A loop methionine marks this site on lipoprotein Spr from Sphingobacteriaceae. Side chains of a 94-residue minibinder gather around it, while others reach further loops and the target's hydrophobic N-terminal helix.

Target sequence: MSIKRNILFFFSLILLLSSCSVNKKVNSNSGHSSSVLTDASEARGKNYSTSSLDNYADLLQVKKKELNPTLYSFIDEWMGIPHRMGGATKRGVDCSGFVNILYLKVYKENLPRSSRDMDGAIKSKRNSQLKEGDLVFFSFGGRNVDHVGVYLHNNKFVHVSTKKGVIISDLKDSWYAKYFTNAGTPKS

Starting binder sequence: SPLAGMTKAQAEAFLAEQRAAFEAQLKELGDDDDSQDNAPMTPAEQEAWDAVMNMDDDGNDEEIEELMFMLRYVIRLHRRLQRALRRAARRQRQ

Co-folded model of the target and the binder:
Amino acid sequence: MSIKRNILFFFSLILLLSSCSVNKKVNSNSGHSSSVLTDASEARGKNYSTSSLDNYADLLQVKKKELNPTLYSFIDEWMGIPHRMGGATKRGVDCSGFVNILYLKVYKENLPRSSRDMDGAIKSKRNSQLKEGDLVFFSFGGRNVDHVGVYLHNNKFVHVSTKKGVIISDLKDSWYAKYFTNAGTPKS
Amino acid sequence: SPLAGMTKAQAEAFLAEQRAAFEAQLKELGDDDDSQDNAPMTPAEQEAWDAVMNMDDDGNDEEIEELMFMLRYVIRLHRRLQRALRRAARRQRQ
């Protein structure tokens, strides 16, 4: 009945006006964000063979033999890749896209594409039971899971920060602890 | 973008207001499709995203990141509302 009046709400109207896309055709030359194309991965890909694993062992406070070399090679290759909603490439990746690609490349498993569906497809664990490769889930924006990462060691996990891109963070950090909702291992 | 030039507090209030408005409209429509839409951002969505990303964080990345997670949720909510409105429009054309 009053659907047209409801469309006059602030954000919906403003977004509709902004999405006239008059500038988008021109902005497809999006070289304005050229600073996001600073490809830091170039240096990492060549210099981090054995020394990268040593660096991760130090960071994670474990012995090098406890690290899956394939996993940390993948993480090192993707470190710092910027966040992009819906992204699934090295030009930009979202949280569940990153985890999906990681699992396919490292563990040879296809996970669901969304963090909420991933959460529905795990066997839950307590934090004290987490092992390298387990998934960790958060709800930042609403009631449902909207963020996912991969557990490493000693409460460290790798994920895609909306601000910083692919990084390793700590579950004990008050901000991540506040929004943490679930963790576990994917069901086979 | 309406977010351009806002302080962090103004942006938080604005996004909370948009969230409430979209949730109310979805409830009124009675639409049950809560699919998580992960499509790439539209130009308008990207413009809003860039506006929050470029706010002066004064070294406080957590506030900006929290706003960006909030914006992501509002974007998904708006997309859900658009799907619901298209379904409602089809029913009225019957």

Every interface here is a computed model, and every effect on binding is predicted from those models, not measured.

The first mutant, F14W/R72N, is predicted to be damaging. In the starting binder, Phe14 on helix 1 rests against target Phe10, while Arg72 on helix 3 lies along that methionine, Met85, and holds target Asp146 through a salt bridge and a hydrogen bond to its backbone. The mutant cannot be placed reliably, so its contacts are unknown. Asparagine lacks both the reach and the charge of arginine, which is a plausible cause, although the two changes are not separated here.

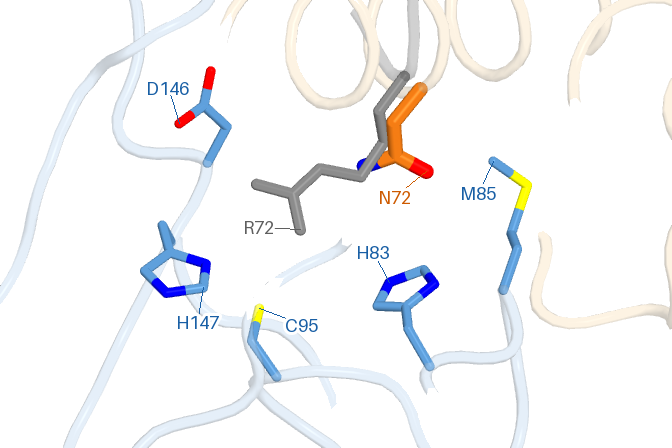
R72N near target His83, Met85, Cys95, Asp146 and His147, with the old side chain in gray, the new one in orange and target residues in blue. In every panel, a dashed line is a polar contact in that particular model; the discussion ignores those that don't recur across predictions.

W49F alone also comes out behind the start in the prediction. Trp49, on the binder's second helix, touches both His83 and Thr162 of the target, and with phenylalanine there is no dependable model of the complex. Aromatic character is apparently not enough: the larger indole may be needed to span these two loops.

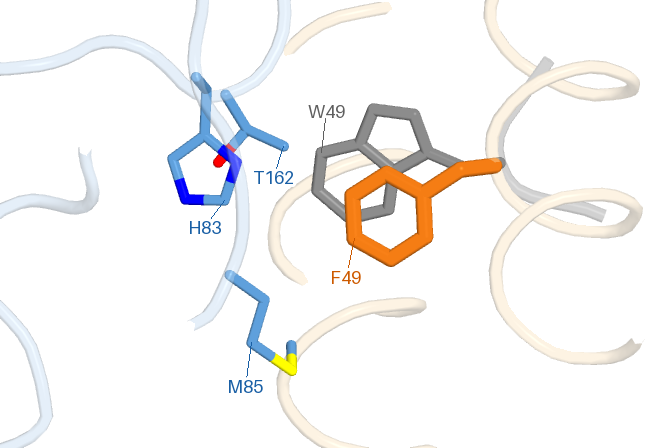
W49F beside target His83, Met85 and Thr162.

Q18I/A44I/E62L is predicted to be tolerated, ranking level with the start, which stays in place. Binder position 18 trades target Phe10 for Phe9, and Ile44 reaches target Ile14 where alanine only grazed the surface. Leu62 removes a negative charge near target Asp173 and meets Trp175. The binder also shifts, giving its Glu65 hydrogen bonds to target Thr162 and the Lys163 backbone. These contacts look helpful and do not explain the lack of a gain.

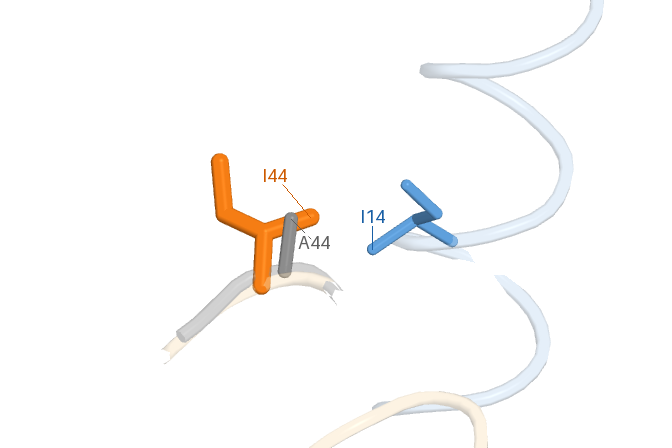
A44I next to target Ile14, with the old binder superimposed on the new pose.

With E65V/F69P/R76E, predicted binding is weaker than for the start. All three positions lie on binder helix 3: Glu65 hydrogen-bonds to target Ser161, Phe69 sits among target Phe140, His147, Thr162 and Trp175, and Arg76 leans on target Met85. No trustworthy arrangement emerges for the mutant. Valine cannot make that hydrogen bond, proline tends to disrupt a helix, and glutamate reverses a charge, so any of them could contribute.

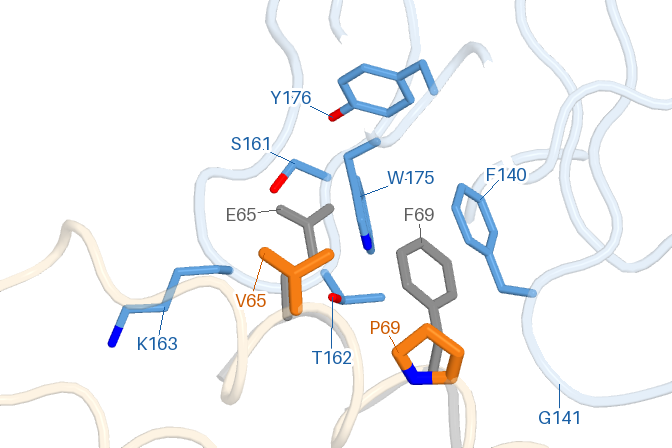
E65V and F69P overlaid on the earlier design's pose, near target Phe140, Ser161, Thr162 and Trp175.

D34H/A39Y makes no appreciable difference in silico and is not kept. Both positions are in the binder loop after helix 1. His34 retains the backbone hydrogen bond to target Arg116 but gives up the aspartate's salt bridge, suggesting that this charge pair is dispensable. Binder Tyr39, despite its size, only brushes target Met85 and Gly86, as the alanine does.

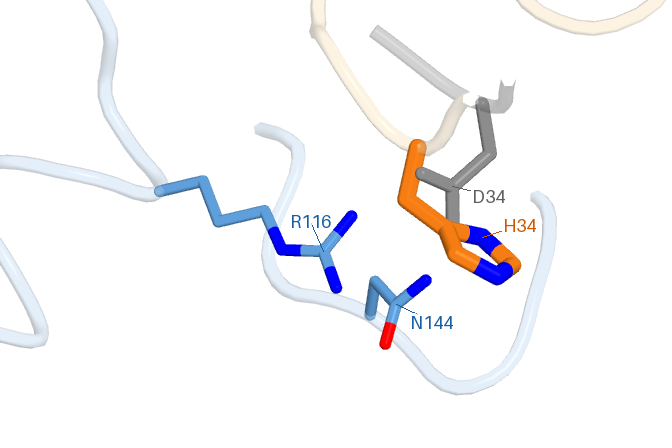
D34H alongside target Arg116 and Asn144.

Q36Y/P40S/I75W underperforms the start in silico. Before the changes, the binder's loop residue Gln36 lies against target Ser114, its Pro40 skims target Met85 and Gly86, and its Ile75 on helix 3 contacts Met85. The mutant's position on the target is uncertain. The two bulky rings might crowd the interface, or losing proline might loosen the loop.

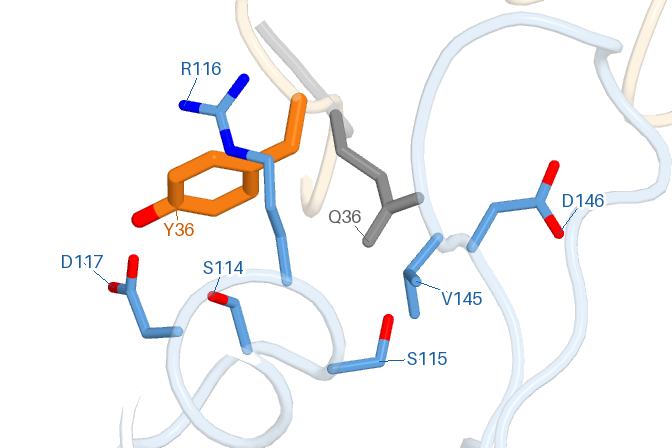
Q36Y by target Ser114, Ser115, Arg116, Asp117, Val145 and Asp146.

The single change H78R is predicted to be tolerated, without displacing the start. His78 on binder helix 3 is only just within reach of target Ser12, and arginine finds no consistent partner. Elsewhere, binder Asp57 loses its salt bridge to target Lys163, while binder Glu62 is no longer close to the like charge of target Asp173. Those effects may cancel, or both may be small.

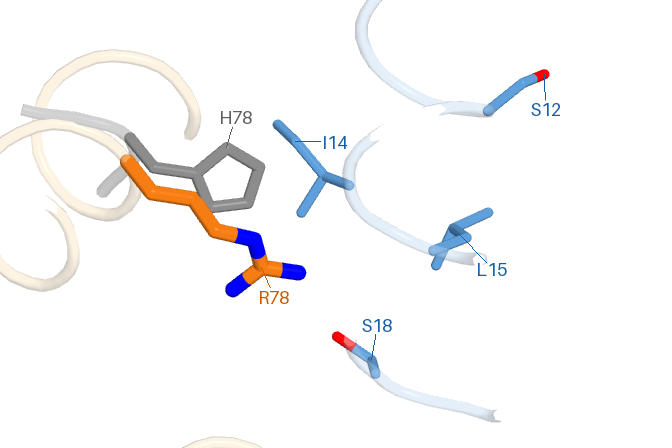
H78R with target Ser12, Ile14, Leu15 and Ser18.

M41F/F69H comes out ahead in the prediction and becomes the best design so far. In the binder loop, Phe41 takes over the contact with target Met85, and an aromatic face is generally a good partner for methionine sulfur. On helix 3, His69 keeps target Phe140 and Thr162 from the phenylalanine's wider set of neighbours. Binder Glu65 picks up target Lys163, and binder Ile75 leaves Met85. The gain could come from the new ring at 41, the smaller and more polar ring at 69, or both.

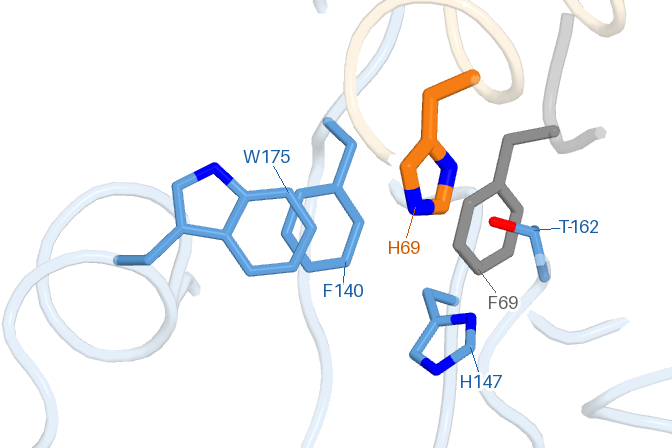
F69H among target Phe140, His147, Thr162 and Trp175.

On that background, Q36S/W49Q is predicted to be severely damaging. In the best design so far, binder Gln36 hydrogen-bonds to target Ser115 and to the backbones of Ser115 and Val145, while binder Trp49 still bridges target His83 and Thr162. The mutant yields no convincing complex. Serine is probably too short for the glutamine's network, and glutamine is a poor substitute for an indole surface that even phenylalanine fails to replace.

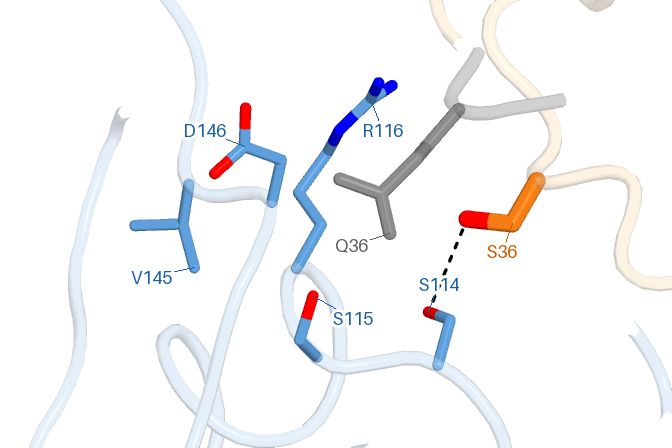
Q36S facing target Ser114, Ser115, Arg116, Val145 and Asp146.

Predicted binding is stronger with M53H, which is carried forward. Met53 on binder helix 2 simply rests against target Lys163. Histidine preserves that contact and adds hydrogen bonds, from its own backbone to the lysine and to the lysine's backbone in turn. As the only change, it earns the credit, probably through this polar pairing, though the accompanying shift of the binder may also matter.

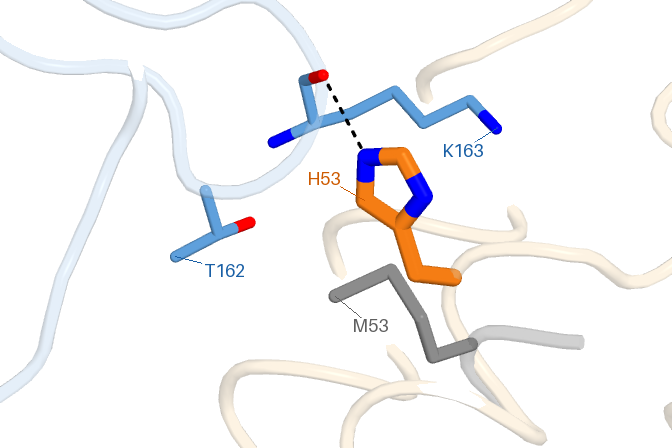
M53H beside target Thr162 and Lys163.

N38D/P40E/H53K falls far behind this new best in the prediction. Binder Asp38 keeps the asparagine's main-chain hydrogen bond with target Gly86 but brings a negative charge close to target Asp94. Binder Lys53 loses the histidine's hydrogen bonds and hardly reaches target Lys163, another like charge. The binder moves, and its Gln36 lets go of the target Ser115 backbone. Glu40, replacing a marginal proline, does gain a salt bridge to target Arg84, and binder Val74 meets target Phe11, but repulsion and lost hydrogen bonds seem to outweigh both.

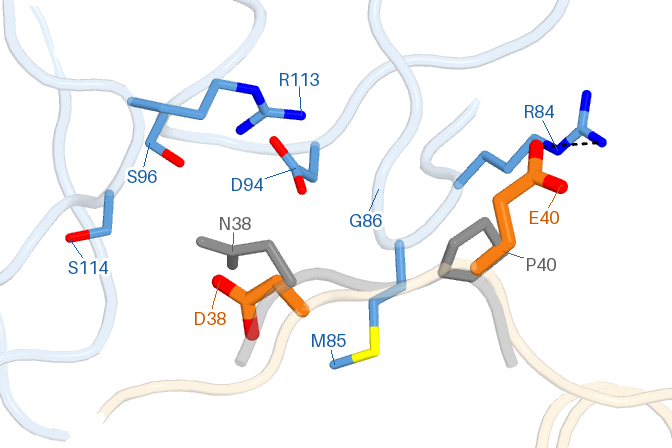
N38D and P40E near target Arg84, Met85, Gly86, Asp94 and Arg113.

Q36D/W49Y/R72M underperforms the best design so far in silico. Binder Asp36 still touches target Ser114 but makes none of the glutamine's hydrogen bonds. Tyr49 hydrogen-bonds to target His83 yet no longer reaches Thr162, consistent with the idea that spanning them takes an indole. Met72 contacts target Met85 and Thr162 but forfeits the arginine's hold on Asp146. The binder settles differently, with new contacts from its Glu65 and His78, which apparently cannot make up for these losses.

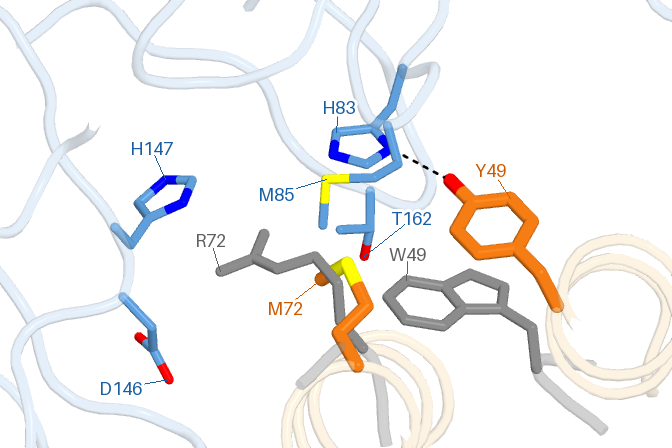
R72M and W49Y around target His83, Met85, Asp146, His147 and Thr162.

F14W/M68L/R79W is predicted to be advantageous, and all three changes are kept. Along the target's N-terminal helix, binder Trp14 meets Ile7 and Phe11, where phenylalanine meets Ile7 and Phe9. Leu68 retains target Thr162 but not Lys163, and Trp79 lays a ring against target Met85 where arginine has no stable partner. As the binder shifts, its Gln36 adds a hydrogen bond to the target Arg116 backbone, and its Asn38 hydrogen-bonds to target Asp94 and touches Arg113. No single change can be credited. Still, F14W is acceptable here, which points toward R72N as the problem in the first mutant, albeit on a different background.

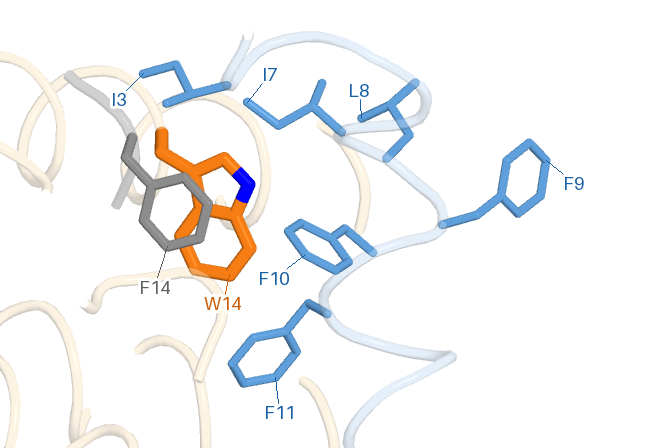
F14W against target Ile3, Ile7, Leu8, Phe9, Phe10 and Phe11.

For E17Q/Q36D/H69N, predicted binding is weaker than for the best design so far. Binder position 17 goes from a glancing contact with target Lys4 to nothing consistent. Asp36 again loses the glutamine's hydrogen bonds, plausibly because it is shorter and has no side-chain donor. Asn69 keeps target Phe140 and hydrogen-bonds to Thr162, but leaves His147. The binder repositions, gaining contacts with target Phe10 and Leu13 while its Arg72 disengages from target Asp146, so part of the cost may be indirect.

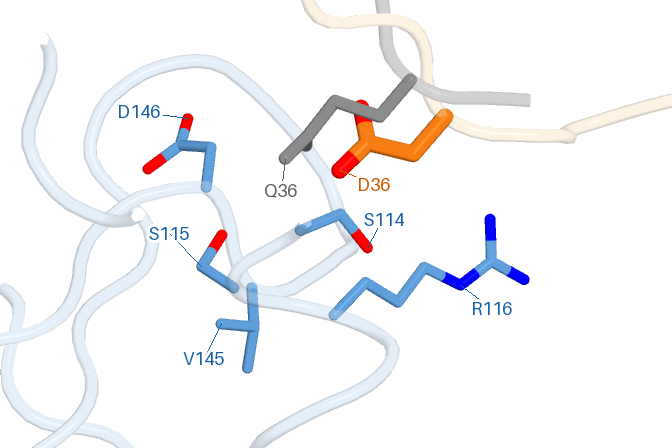
Q36D next to target Ser114, Ser115, Arg116, Val145 and Asp146.

Q18T/Y73L comes out far behind in the prediction. Binder Gln18 lies against target Phe11, whereas the shorter threonine only grazes Phe10. On helix 3, Tyr73 covers target Gly141 and Gly142, and leucine reaches only Gly141. Glycines leave backbone exposed, a surface that may suit a flat ring. The binder also moves, and its Asp34 and Gln36 lose contacts with target Ser114, Ser115 and Arg116, which could help explain the size of the drop.

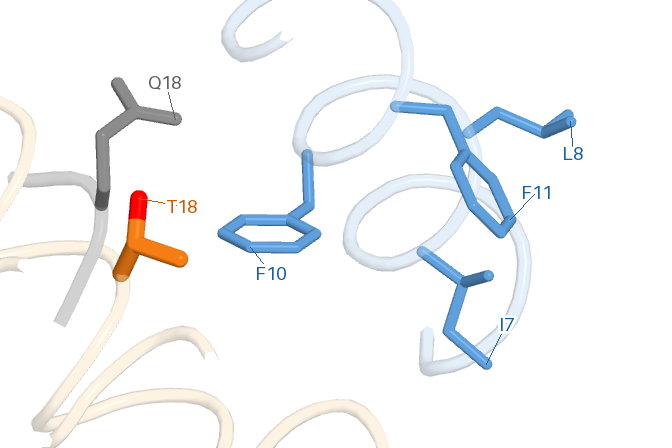
Q18T with target Ile7, Leu8, Phe10 and Phe11.

The best design overall is F14W/M41F/M53H/M68L/F69H/R79W. It far outperforms the start in silico, and its interface is modelled with confidence.

Final binder sequence: SPLAGMTKAQAEAWLAEQRAAFEAQLKELGDDDDSQDNAPFTPAEQEAWDAVHNMDDDGNDEEIEELLHMLRYVIRLHWRLQRALRRAARRQRQ

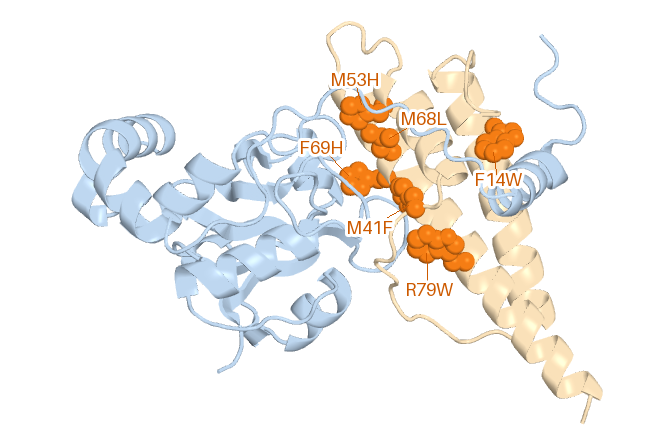
The whole final complex, with the target in pale blue, the binder in pale orange and side chains that differ from the start as orange spheres.

The predictions favor a binder that surrounds target Met85 with large side chains: Phe41, Trp79 and Arg72, the last also pairing with target Asp146. Along the target loop from Ser161 to Lys164, they favor binder Trp49 bridging across to His83 and binder His53 hydrogen-bonding with Lys163, the two preferences supported by single changes. Binder Glu65, Leu68 and His69 complete that face. The remaining evidence comes from combined changes and is less certain. It points to neutral amides at binder positions 36 and 38, for the target backbone around Ser115 and for Asp94, and to Tyr73 over the target's glycines, with binder Trp14 and Gln18 against the N-terminal helix.

The same predictions argue against a smaller side chain at binder position 49, replacing Gln36 or Arg72, putting proline in helix 3, shrinking positions 18 and 73 together, or setting like charges beside target Asp94 and Lys163. Binder positions 34, 39, 44, 62 and 78 appear more forgiving, though the changes tried there bring no predicted gain.